A lone tyrosine stood out among the methionines and charged side chains on one helical face of the target, a lysozyme inhibitor LprI family protein from Acinetobacter baumannii.

Target sequence: MNECYKKEVQKSDKKIMQVYTNYKNTLSANEQKNLLEVQRSWISYKMKQCNFEVASYGTIAGQLHAQCMINMNNRRINELKYMQDCGLESSSNFCMNYRPA

Starting minibinder, 74 residues: QEFGENSEISDEEARELAEALPPEEREELRSIIESGDYQMLYWYLLLFAVDYGLDTSEAVLRRLAKAFTEEVLA

Computed backbone of the complex, before any changes:
């Protein structure tokens, strides 16, 4: 059981890295440098967030931590794909802009 | 038979990449290593490999980890 969720985290990490690579390859050299800095910060945030979420749990903290990591990856994958699609549809980056009502 | 190339980087090539690290990356990596956050080190090396067009196999990541740790702690 413990090996199962560790393998799922590894699979998820490989998927987000592929999605990140696909987006990076559509960008200029300067944009690639900036994206790398953003992604490093996001990874740090992900780790701290998931550590925070499971801090009060006992024997199942490892499984809950893995679920958190995978869920965070899935949300970030969607963001990276959205940013890539935004660049393909428009010469403007403002489609990434959050537009509250 | 295998996708991509296994062990894209030699120990010497990994050491050369470590020696070429910009000062800002050296300092960031030193902070991660000195804090003992080796899970964060793994993910930073994974991103580094992707950025440099390297294979992200366990063998490549282990070689980068060894070389980068030795370089920033030297």
């Amino acid at each position: 059981m413990n090996e199962c969720y560790k393998k799922e985290v590894q699979k998820s990490d490989k998927k987000i890295m592929q999605v990140y690579t696909n987006y990076k390859n559509t960008l200029s050299a300067n944009e690639q440098k900036n994206l790398l800095e953003v992604q490093r910060s996001w990874i740090s945030y992900k780790m701290k967030q998931c550590n925070f979420e499971v801090a009060s749990y006992g024997t199942i903290a490892g499984q809950l931590h893995a679920q958190c990591m995978i869920n965070m990856n899935n949300r970030r994958i969607n963001e990276l794909k959205y940013m890539q699609d935004c660049g393909l549809e428009s010469s403007s980056n403002f489609c990434m802009n959050y537009r509250p009502a | 038979q295998e996708f991509g190339e296994n062990s894209e980087i030699s120990d010497e090539e990994a050491r050369e990449l470590a020696e070429a690290l910009p000062p800002e990356e050296r300092e960031e990596l030193r902070s991660i290593i000195e804090s003992g956050d080796y899970q964060m080190l793994y993910w930073y090396l994974l991103l580094f490999a992707v950025d440099y067009g390297l294979d992200t196999s366990e063998a490549v990541l282990r070689r980068l980890a060894k070389a980068f740790t030795e370089e920033v702690l030297a």

Every structure and binding verdict here came from computation, with nothing measured. The starting design, which could not be placed reliably on the target, served as the initial reference, meaning the best design so far.

## Trial 1: L47F

L47F was predicted to bind more weakly. It put a rigid aromatic ring in place of a branched side chain in the binder's third helix, but neither version docked convincingly enough for contacts to explain the loss.

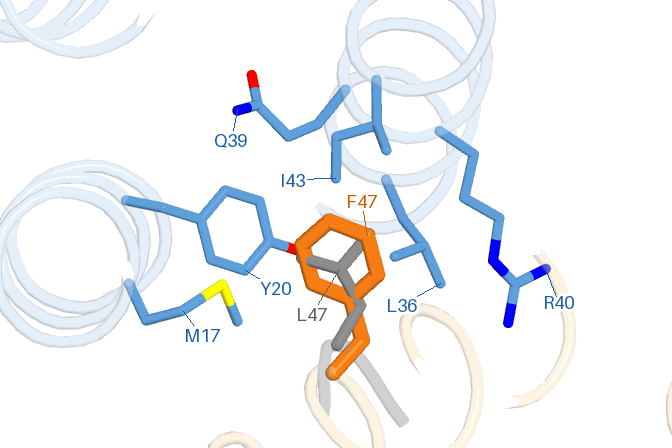
L47F, with the old side chain gray, the new one orange, and target residues including Met17, Tyr20 and Ile43 blue. Here and below, any dashes link polar atoms that lie close in one sampled model; the text counts only contacts that most of the models share.

## Trial 2: L47M

L47M gave a predicted loss. Methionine kept the position hydrophobic while adding length and flexibility, yet the binding mode remained uncertain, and binder Leu47 stayed.

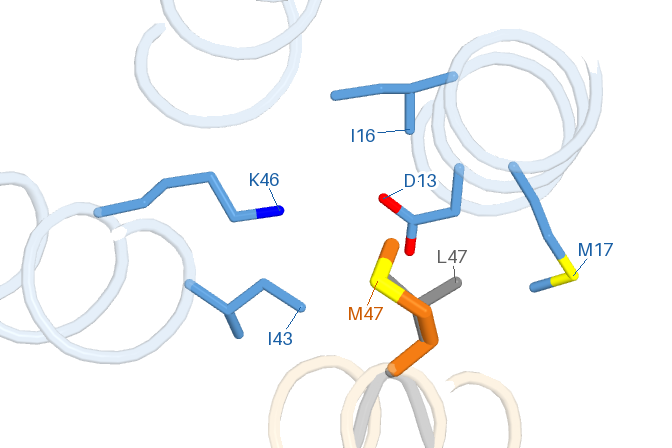
L47M near target Asp13, Met17 and Ile43, with the old binder overlaid on the new pose.

## Trial 3: E28W, Q39R, L47K

Together, E28W, Q39R and L47K were expected to hurt. The binder's second helix traded an acid for a bulky ring, and its third gained two positive charges. No dependable pose showed which substitution mattered.

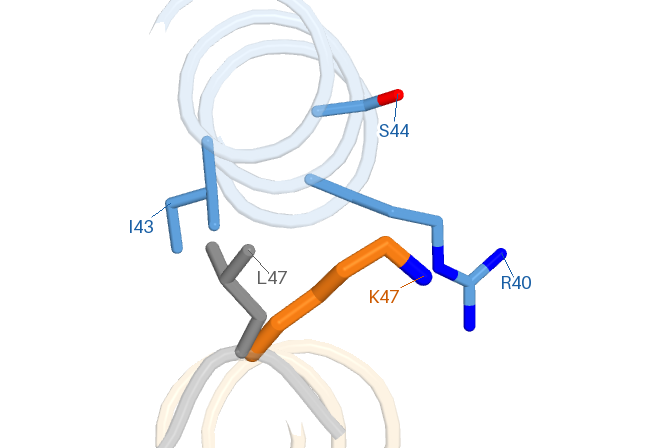
L47K near target Arg40, Ile43 and Ser44, with the old binder overlaid on the new pose.

## Trial 4: Q39Y, L47I, V50Y

Q39Y, L47I and V50Y left predicted binding about the same. Two tyrosines and a leucine isomer on the third helix did not settle the binder's placement, and none was kept.

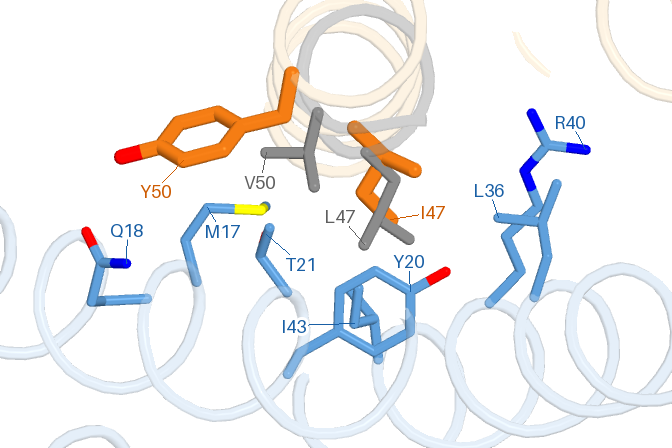
L47I and V50Y beside target Met17, Tyr20, Thr21 and Ile43.

## Trial 5: E25D, L46W, D51G

The combination of E25D, L46W and D51G was inferior by the score. It shortened an acid in the binder's second helix, while the third gained bulk and lost a carboxylate. Glycine may also have loosened that helix, though there were no trustworthy contacts to consult.

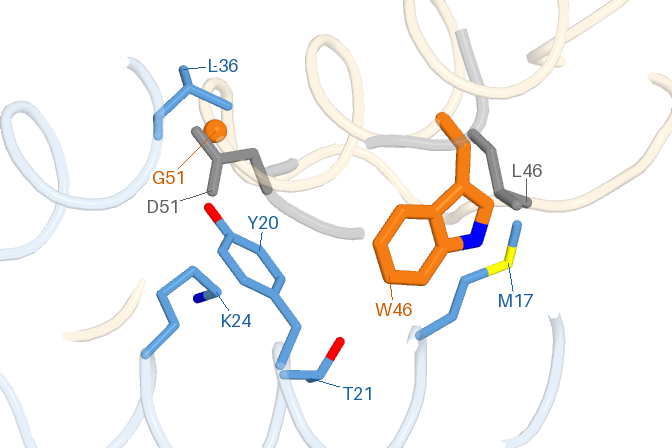
L46W and D51G beside target Met17, Tyr20 and Lys24.

## Trial 6: G4D, Y44F, V50E

G4D, Y44F and V50E were predicted to diminish binding. They added negative charge to a binder loop and the third helix, and removed a hydroxyl from that helix. With docking still unresolved, the cause was unclear.

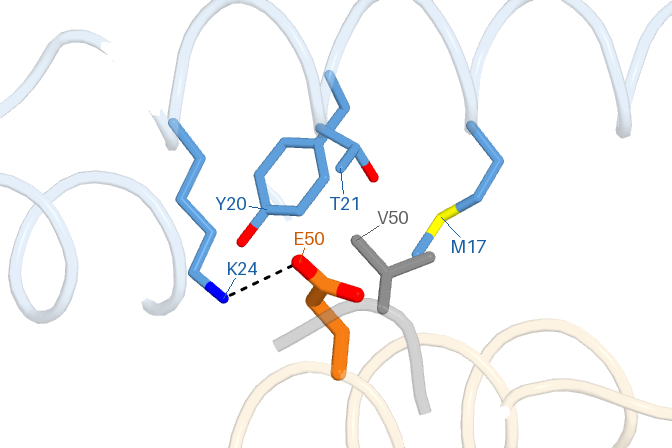
V50E among target Met17, Tyr20, Thr21 and Lys24.

## Trial 7: D11E

D11E made no appreciable difference to the prediction. It lengthened an acid in the binder's first helix by one methylene. Placement remained doubtful, and the starting design was still the reference.

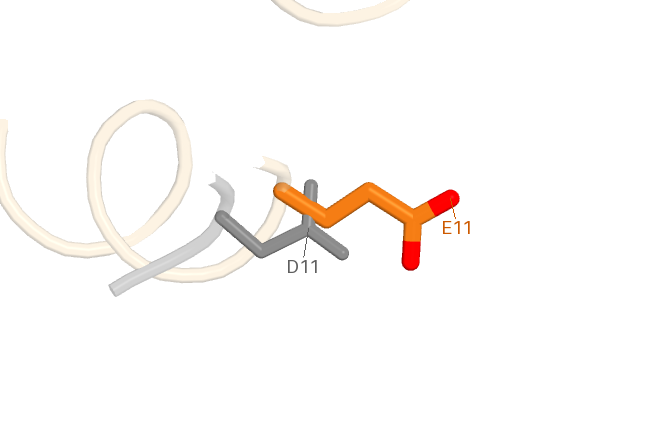
D11E, with no target residue near enough to draw.

## Trial 8: E2K, W43L, Y44W

With E2K, W43L and Y44W, the design was predicted to bind far more tightly and became the reference. It now adopted a credible pose. On the binder's third helix, Leu43 rested against target Asp13 and Ile43, and Trp44 lay against target Arg40. Binder Lys2, in a loop, made no consistent contact.

Leucine may have fitted where tryptophan was too bulky, and an indole offers a broad surface for arginine. Because the three substitutions arrived together, however, none could take the credit alone.

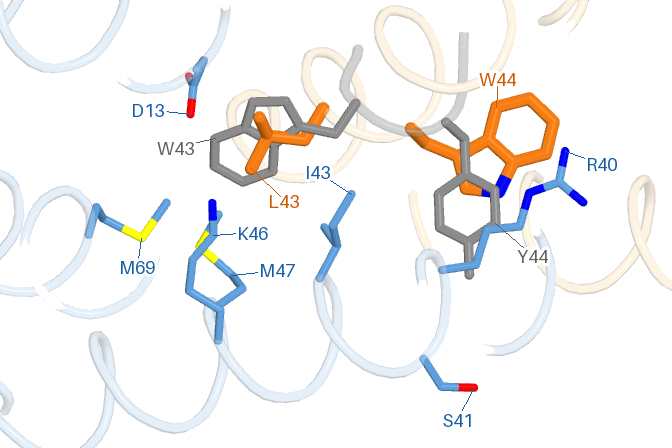
W43L and Y44W with target Asp13, Arg40, Ile43 and Met47.

## Trial 9: E5P

E5P was essentially neutral by the score and was not retained. Neither glutamate nor proline at this binder loop position engaged the target steadily, which probably explained the indifference.

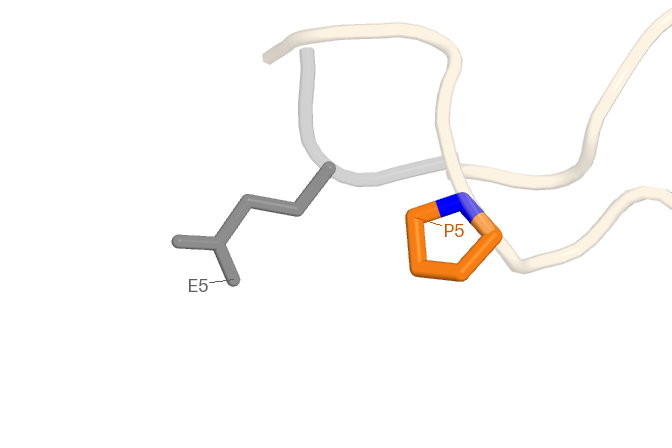
E5P, with the old binder overlaid on the new pose and no target residue close enough to show.

## Trial 10: Q39Y, L47Y, D55S

A large predicted loss followed Q39Y, L47Y and D55S. Binder Gln39 had only grazed target Met47 and His65, whereas Tyr39 met target Val9, Asp13, Met47 and Met69 and hydrogen-bonded to Asp13. Binder Leu47 had nestled among target Met17, Tyr20, Leu36, Gln39, Arg40 and Ile43. Tyr47 gained a hydrogen bond to target Gln39 but lost Arg40. Binder loop position 55 had no lasting contact either way.

Elsewhere, binder Val50 reached target Thr21, but binder Glu25 stopped packing against target Arg40, and binder Asp51 lost its backbone hydrogen bond with target Lys24. Perhaps the larger, more polar Tyr47 shifted the helix, though its effect was not isolated.

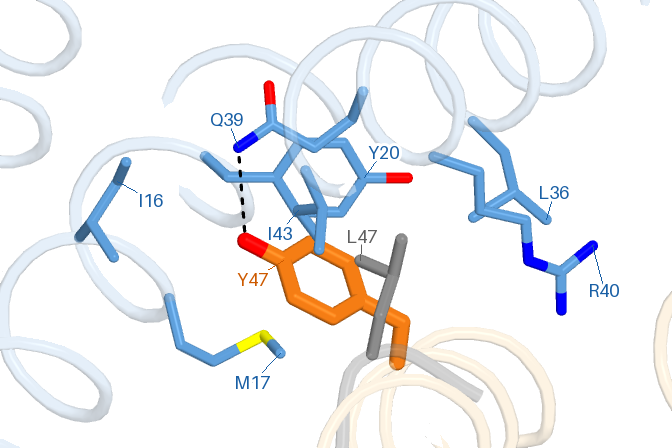
L47Y surrounded by target Met17, Tyr20, Leu36, Gln39 and Ile43.

## Trial 11: S31K, Q39Y, L46A

S31K, Q39Y and L46A were expected to hurt binding. Binder Tyr39 again hydrogen-bonded to target Asp13 and leaned on target Val9, Met47 and Met69. Binder Ala46 still touched target Met17, as leucine had, and position 31 in the second helix stayed out of steady contact.

Binder Leu43 picked up target Met47 and binder Val50 picked up target Tyr20, but binder Asp51 lost its packing with Tyr20 and its salt bridge to target Lys24. Those losses, along with alanine's smaller surface, may have outweighed the additions.

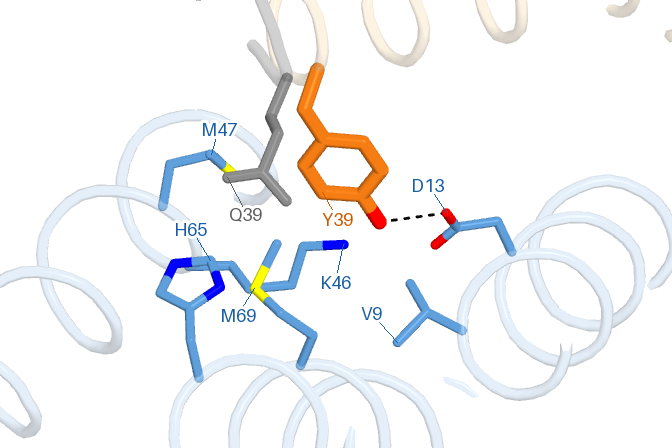
Q39Y beside target Val9, Asp13, Met47 and Met69.

## Trial 12: M40H

M40H was predicted to boost binding and was carried into the reference. In the third helix, binder Met40 had contacted target Ile43, Ser44 and Met47. His40 kept Ser44 and Met47, while binder Asp37, in the nearby loop, gained a hydrogen bond to target Asn51. The compact, polar ring may have suited this partly polar patch and let the loop approach.

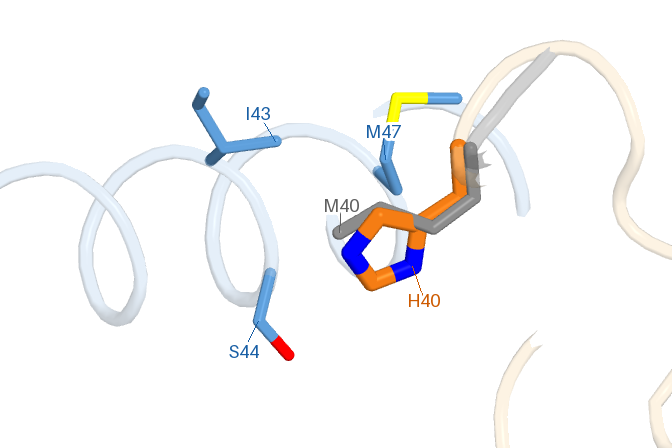
M40H next to target Ile43, Ser44 and Met47.

## Trial 13: E25A, H40N, L46G

The design with E25A, H40N and L46G was far inferior by the score. It no longer had a reliable pose. In the reference, binder Glu25 had formed a salt bridge with target Arg40, binder His40 had met target Ser44 and Met47, and binder Leu46 had covered target Met17. Trimming all three supports, and putting glycine in a helix, probably cost too much at once.

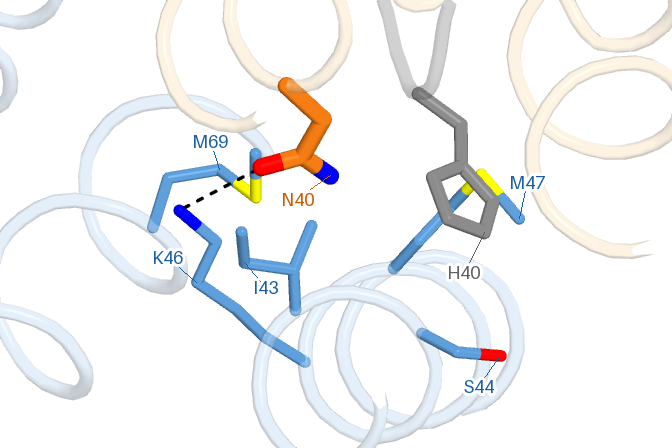
H40N near target Ile43, Ser44 and Met47.

## Trial 14: L43S, L46P, D55S

L43S, L46P and D55S were predicted to diminish binding sharply. Where binder Leu43 had packed against target Asp13 and Ile43, serine merely brushed target Ile43, Lys46 and Met47. Binder Pro46 retained target Met17, and binder position 55 remained unengaged.

Binder Val50 gained target Lys24, but binder Asp51 lost its hydrogen bond and packing with target Tyr20, plus its backbone hydrogen bond with Lys24. Lost hydrophobic surface and a proline-distorted helix were both plausible causes.

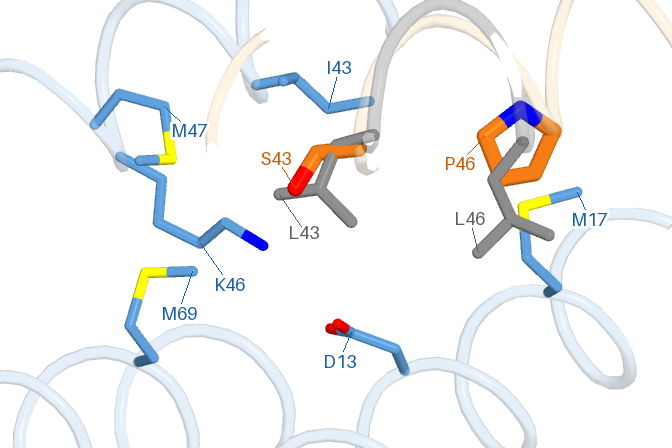
L43S and L46P with target Asp13, Met17, Ile43 and Met47.

## Trial 15: F48N

F48N brought a predicted loss. Both side chains only skimmed target Arg40, yet binder Asp51, one helical turn away, stopped packing against target Tyr20 and Lys24. Phenylalanine may have helped indirectly by holding this stretch of the third helix in position.

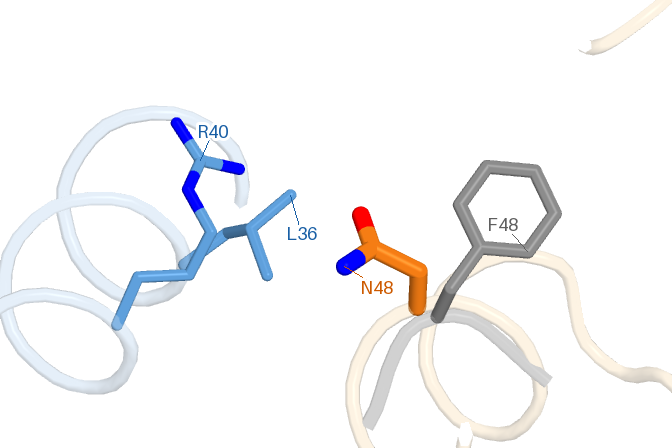
F48N near target Leu36 and Arg40.

## Trial 16: W44F

W44F was predicted to bind about as tightly as the reference, so binder Trp44 stayed. Either ring lay against target Arg40, suggesting that the smaller aromatic sufficed. Binder Glu28 gained packing and a salt bridge with that arginine, without a net predicted gain.

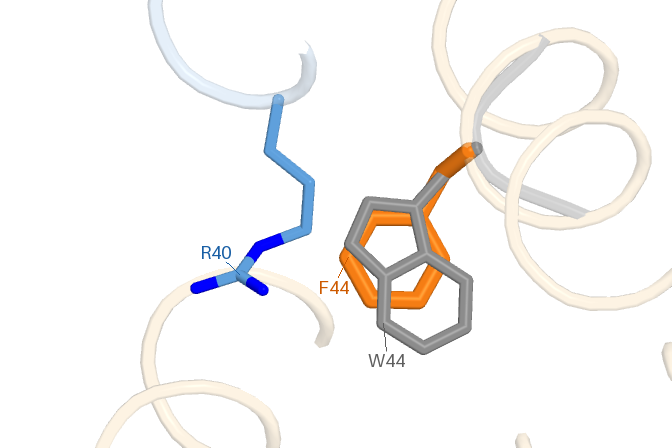
W44F beside target Arg40.

## The resulting design

The overall best came from trial 12 and carried E2K, M40H, W43L and Y44W. It was predicted to bind far more tightly than the start, with a confidently modelled interface.

Final sequence: QKFGENSEISDEEARELAEALPPEEREELRSIIESGDYQHLYLWLLLFAVDYGLDTSEAVLRRLAKAFTEEVLA

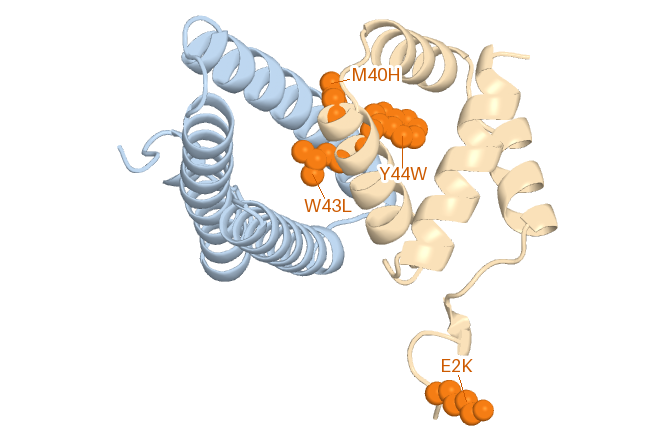
The final complex, with the target pale blue, the binder pale orange, and side chains differing from the start as orange spheres.

## What the predictions favored

The predictions favored a hydrophobic face on the binder's third helix. Leu47 sat centrally among target Met17, Tyr20, Leu36 and Ile43, flanked by binder Leu43 against target Ile43, and by binder Leu46 and Val50 against target Met17. Tryptophan or phenylalanine served at binder position 44 against target Arg40. Histidine was preferred over methionine at binder position 40, and phenylalanine over asparagine at 48.

Binder acids surrounded this face: Asp51 paired with target Tyr20 and Lys24, Glu25 with target Arg40, and Asp37 with target Asn51.

The predictions discouraged replacing binder Leu47 with phenylalanine or methionine, although those comparisons lacked reliable poses. Tyrosine or lysine there, serine at 43, and alanine, glycine, proline or tryptophan at 46 appeared only in losing combinations, so their individual blame remained uncertain. Designs that eroded binder Asp51's contacts were consistently predicted to bind more weakly, even when they gained contacts elsewhere.